# Fitting a minibinder to a cyanobacterial peptidase

A loop phenylalanine, with acidic residues nearby, marks this site on Peptidase S1 from Cyanophyceae. Facing it are two helices of a 63-residue minibinder. All structures and binding outcomes here are computed, not measured.

Target: MRSLYGRLSILLLATLSATPVLSQGSNFDKLTLSLGFPQNSGLVAGYTGGSYSLSSIANKDDHGQACIGFGDETPDHIMVLEQDFSNLSVLVNTGGKDTTLVIQGPQGNSNQGNMRCGDDTGSSKDASVEDSSWQAGTYKIWVGSFEAGQQWDYTLTVRE

Starting binder: MIDAMKAFLAANGKATNAAKAFLANLKAFKENAEKSKGGGDDDDDEIDDVFYKLFKKLLKRLS

Every mutation is made in the binder. Each trial is compared with the parent, the best design so far.

## 1. N17→S

Problem: N17, in helix 1, grazes target E147. What is N17→S likely to do to binding?

Solution: Likely nothing. Serine cannot be placed reliably, but such a marginal contact probably matters little.

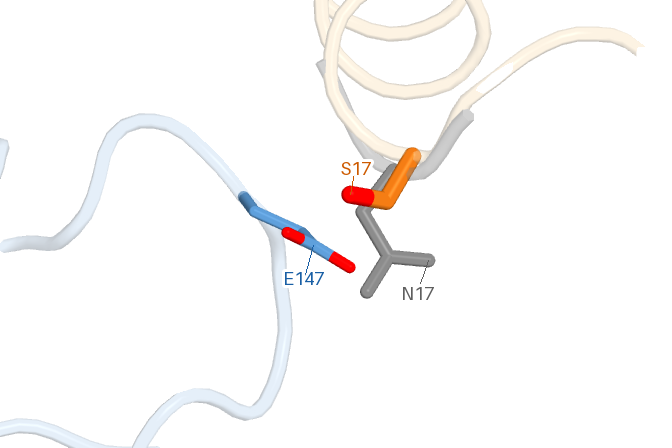
N17→S near target E147, with the old side chain gray, the new one orange and the target blue. Dashes in these pictures mark polar contacts in a single prediction; the text counts only contacts that most of the models share.

## 2. E46→D/K57→Y/K60→I

Problem: In helix 2, E46 meets target K60, while the binder's own K60 pairs with target D120. K57 rests on target I68 and F146, forms salt bridges with D98 and D119, and hydrogen-bonds to the D119 backbone. Evaluate the trio: better binder, worse or equivalent?

Solution: A worse predicted binder, with an uncertain pose. Removing lysines opposite aspartates plausibly costs attraction.

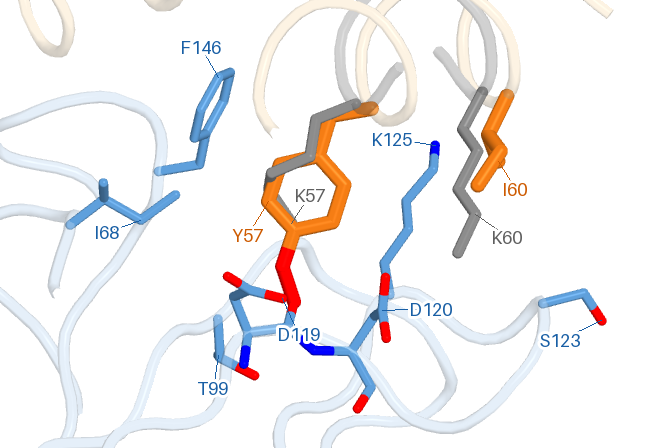
K57→Y/K60→I near target I68, D119, D120 and F146.

## 3. L54→I/K57→A/K60→M

Problem: Binder L54 lies against target I68 and F146, near those same lysines. Do these mutations push affinity up or down?

Solution: Down, the prediction says. No dependable pose emerges; again, neutral replacements cannot form salt bridges.

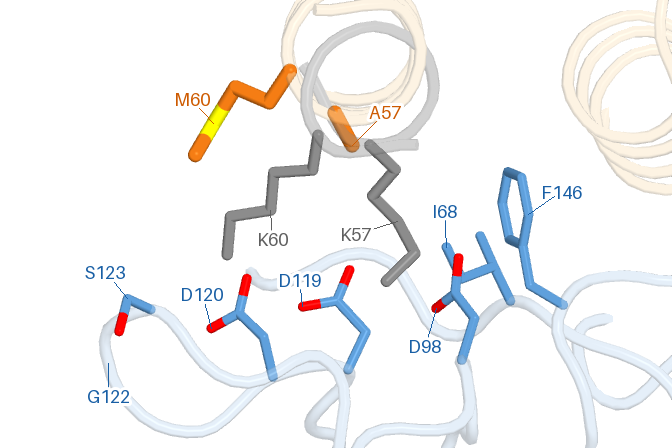
K57→A/K60→M near target D98, D119 and D120.

## 4. K57→F/K60→R

Problem: Both lysines face target aspartates. Does this variant bind less or more avidly than the parent?

Solution: Less avidly, as modelled, and its placement is unclear. Position 60 stays positive, so suspicion falls on losing K57.

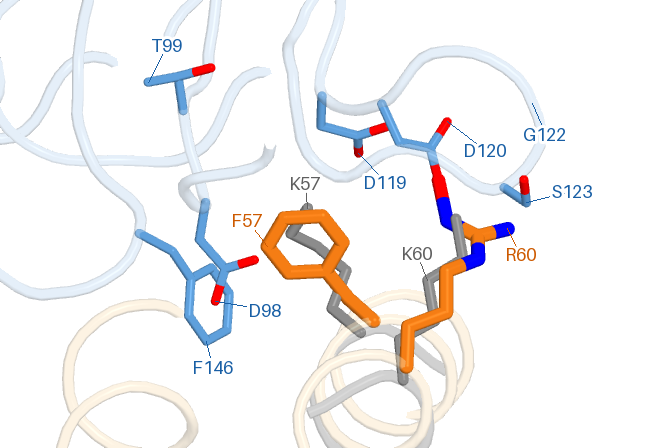
K57→F/K60→R near target D98, D119 and D120.

## 5. N32→Q/K53→Y/K57→N

Problem: N32 hydrogen-bonds to target S53, S55 and S56. Binder K53 touches target A66 and I68 and, like K57, pairs with D119. Would these mutations strengthen binding?

Solution: No, it is expected to weaken. The new contacts are unresolved, but target D119 loses both its lysine partners.

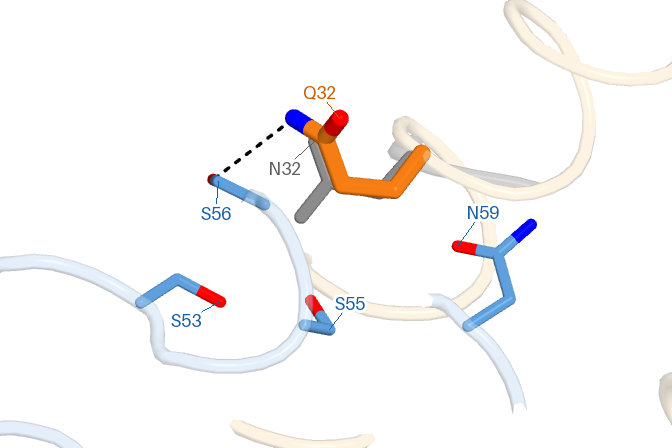
N32→Q near target S53, S55 and S56.

## 6. A18→L/N25→S

Problem: A18 skims target F146 and E147. N25 hydrogen-bonds to the backbone of target G69 and F146 and nestles against F70 and F146. What is this pair likely to do?

Solution: Likely diminish binding. The pose is unsettled; serine may be too short for asparagine's bonds, though the bulkier L18 could also interfere.

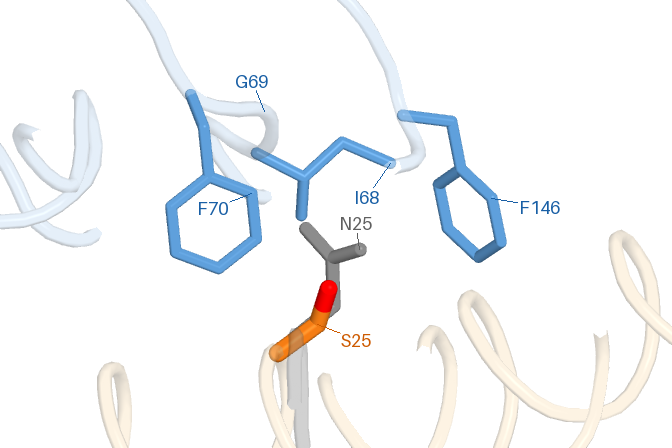
N25→S near target G69, F70 and F146.

## 7. V50→F/K57→M

Problem: V50 sits against target A66, and K57 reaches D98 and D119. Better binder, worse or equivalent?

Solution: Worse, by prediction, with no trustworthy pose. Methionine approximates lysine's shape without its charge, and phenylalanine may crowd position 50.

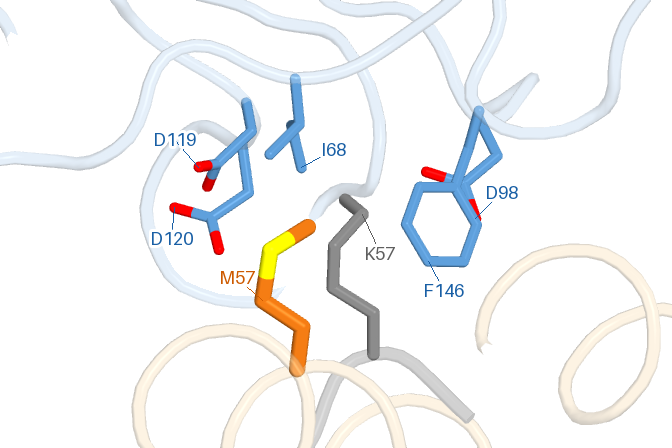
K57→M near target D98, D119 and F146.

## 8. F29→N

Problem: F29 leans on target N59 and A66. Does F29→N move affinity up or down?

Solution: Neither direction, the prediction suggests. Asparagine's contacts are uncertain, but the ring seems dispensable in this parent.

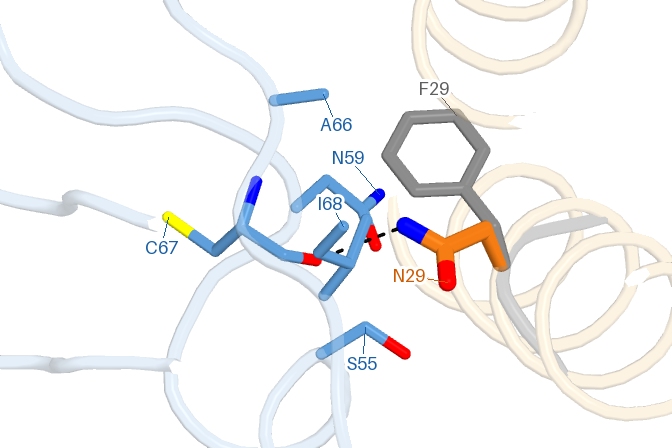
F29→N near target N59 and A66.

## 9. L54→P

Problem: L54 covers target I68 and F146 from within helix 2. Does the proline variant bind less or more avidly?

Solution: Less avidly, as computed, and without a firm pose. Proline lacks the backbone hydrogen a helix needs, so it may distort this one besides removing leucine's packing.

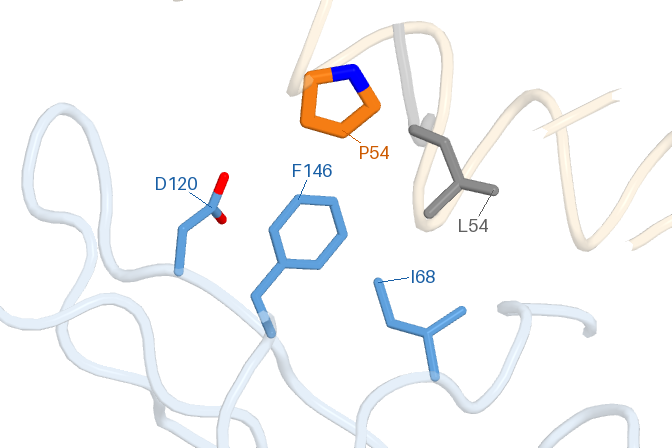
L54→P laid onto the parent's pose, near target I68 and F146.

## 10. N25→L/E46→D

Problem: N25 bonds to target G69 and F146, and E46 touches target K60. Would this pair strengthen binding?

Solution: No, predicted binding weakens. The geometry is doubtful, but leucine, though similar in size, cannot supply asparagine's side-chain hydrogen bonds.

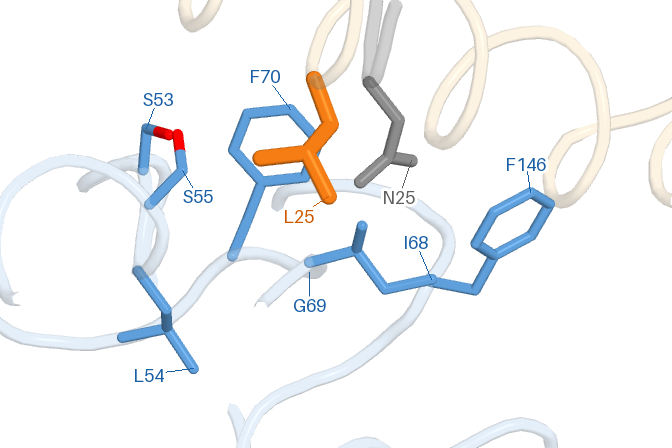
N25→L laid onto the parent's pose, near target G69, F70 and F146.

## 11. F29→Y/A33→L

Problem: F29 contacts target N59 and A66, while A33 only brushes N59. What is this pair likely to do to binding?

Solution: Likely enhance it, and this becomes the parent. Y29 keeps the old contacts, reaches target S55 and hydrogen-bonds to the N59 backbone. L33 settles against N59, and binder R61 gains contact with target F146. A closer fit around N59 may explain the gain, though neither mutation is tested alone.

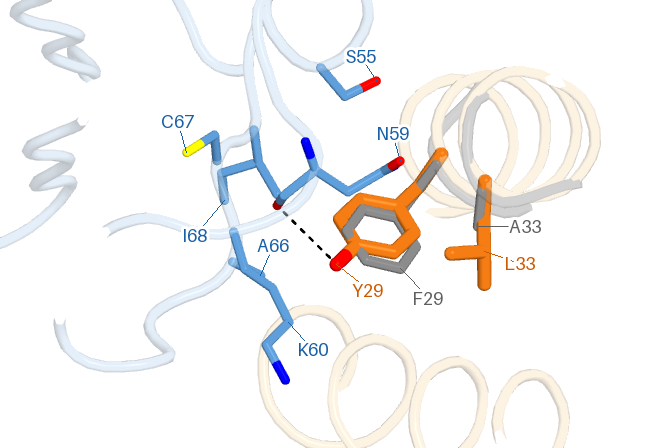
F29→Y/A33→L near target S55, N59 and A66.

## 12. E46→D/K60→R

Problem: E46 touches target K60, and binder K60 pairs with target D120. Better binder, worse or equivalent?

Solution: Equivalent in prediction, so the parent stays. D46 forms a salt bridge with target K60; R60 keeps the D120 bridge and bonds to the target's G122 backbone. These additions bring no evident gain, perhaps because exposed polar contacts compete with water.

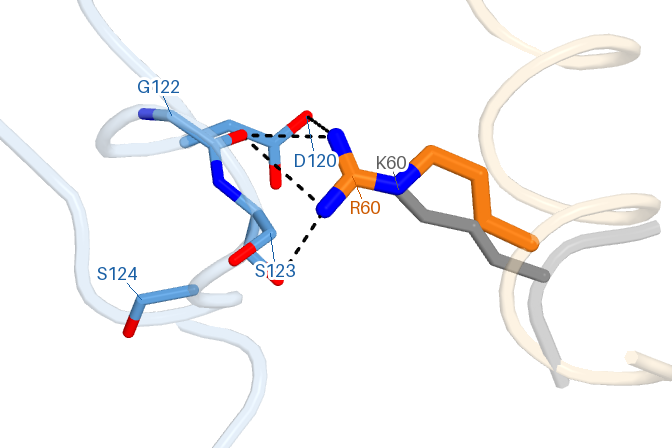
K60→R near target D120 and G122.

## 13. N25→Q/E46→W/L54→A

Problem: N25 bonds to target G69 and F146, E46 meets target K60, and L54 contacts target I68 and F146. Does affinity go up or down?

Solution: Sharply down, as modelled, with no reliable pose. Glutamine may overshoot the backbone partners and alanine offers less packing, but tryptophan could share the blame.

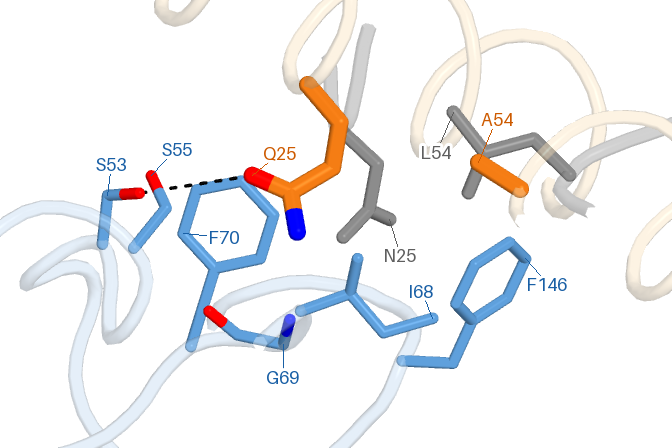
N25→Q/L54→A near target I68, G69, F70 and F146.

## 14. N17→Q/L33→F/L54→E

Problem: N17 lies at the edge of target E147, L33 on N59, and L54 on I68 and F146. Does this variant bind less or more avidly?

Solution: Far less avidly, by prediction. Its contacts are unknown, but a glutamate on a hydrophobic patch near aspartates is a plausible culprit.

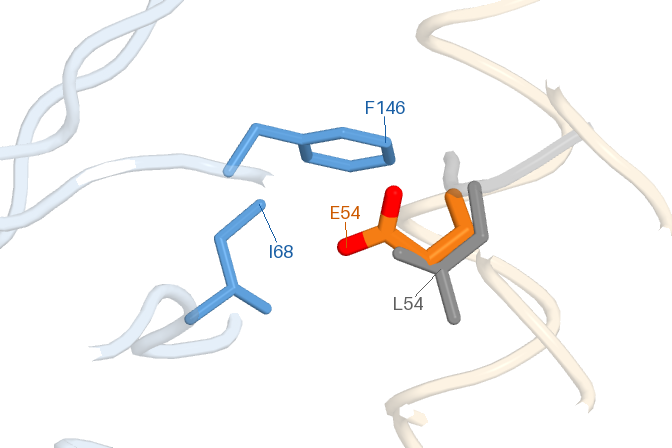
L54→E near target I68 and F146.

## 15. S36→R

Problem: S36, in helix 1, hydrogen-bonds to target N59. If the binder carried S36→R, would binding get stronger?

Solution: Yes, it is predicted to, giving a new parent. R36 still bonds to target N59, lies across A58 and reaches the backbone of S55 and S56. Binder L33 adds a backbone hydrogen bond to N59. Arginine's length and multiple donors probably let it reach carbonyls that serine cannot.

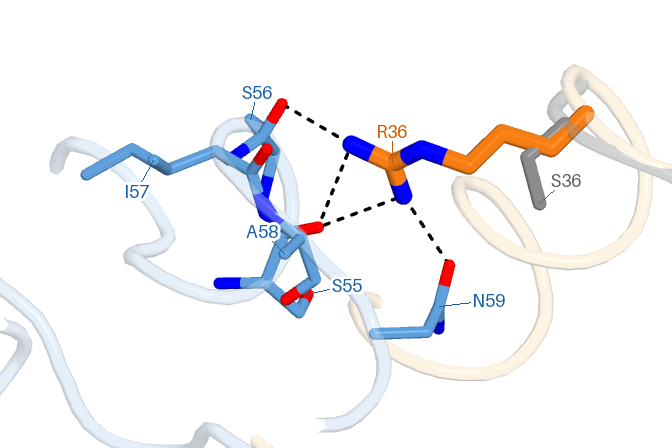
S36→R near target S55, S56, A58 and N59.

## 16. N25→V

Problem: N25 sits against target F70 and F146, bonded to the G69 and F146 backbone. What is N25→V likely to do?

Solution: Likely diminish binding greatly, and no convincing pose remains. This lone mutation implicates position 25 directly. With serine, leucine and glutamine variants also losing, both the amide and its exact reach seem to matter.

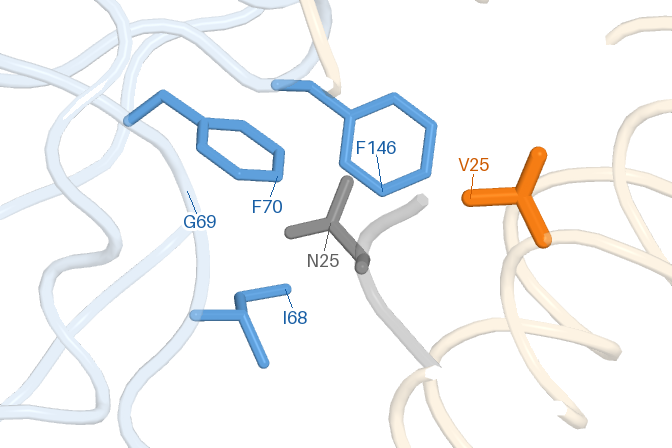
N25→V laid onto the parent's pose, near target G69, F70 and F146.

## 17. L33→F/E46→H/K57→E

Problem: L33 holds target N59, E46 touches target K60, and K57 bridges target D98 and D119. Better binder, worse or equivalent?

Solution: A far worse predicted binder, with its placement in doubt. E57 would face like charges, so repulsion is likely, though the other mutations may contribute.

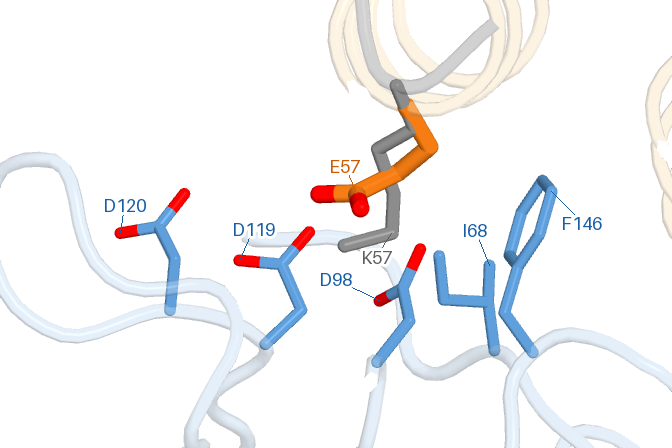
K57→E near target D98 and D119.

## 18. M5→A/D48→K/R61→H

Problem: M5 and D48 make no lasting target contact. In this parent, R61 only grazes target D98, K125 and E147. Does affinity go up or down?

Solution: Up, the prediction says, and all three are kept. H61 hydrogen-bonds to target D98 and fits against D98, K125 and F146, while binder L54 loses contact with F146. A5 and K48 stay clear of the target. A compact, mostly neutral ring may suit the space beside K125, but the other mutations could help indirectly.

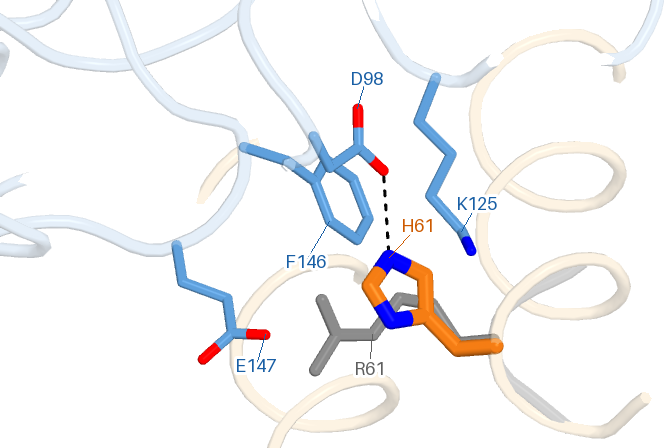
R61→H near target D98, K125 and F146.

## What the target wants

The best design overall carries M5→A/F29→Y/A33→L/S36→R/D48→K/R61→H. It is predicted to bind far better than the start, with a confidently modelled interface.

Final binder: MIDAAKAFLAANGKATNAAKAFLANLKAYKENLEKRKGGGDDDDDEIKDVFYKLFKKLLKHLS

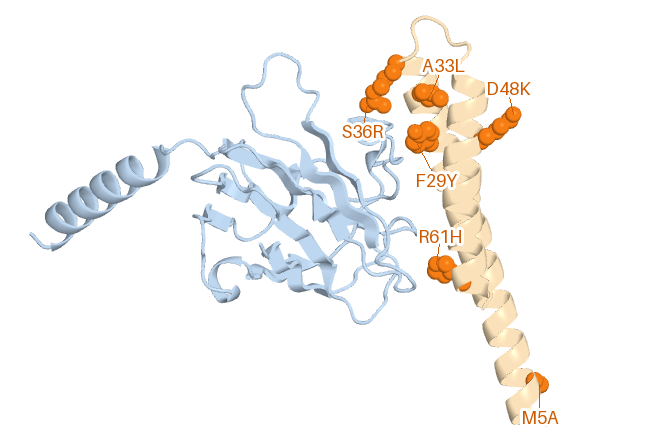
The final complex, target pale blue and binder pale orange, with side chains that differ from the start as orange spheres.

On helix 1, the predictions favor asparagine at 25, bonded to the target's G69 and F146 backbone, and arginine at 36, reaching S55 to N59. Tyrosine at 29 and leucine at 33 are favored together around target N59, with binder N32 bonding to target S55 and S56.

On helix 2, they favor leucine at 54 against target I68 and positive side chains facing target D98, D119 and D120: lysine at 53 and 57, and lysine or arginine at 60. Every variant lacking K57 fares worse, although each carries other mutations too. Histidine at 61 appears to suit target D98, K125 and F146.

The predictions argue against replacing N25, putting proline at 54, or placing acids at 54 or 57. Bare hydrophobic bulk seems a poor trade where this site offers backbone hydrogen bonds and complementary charge.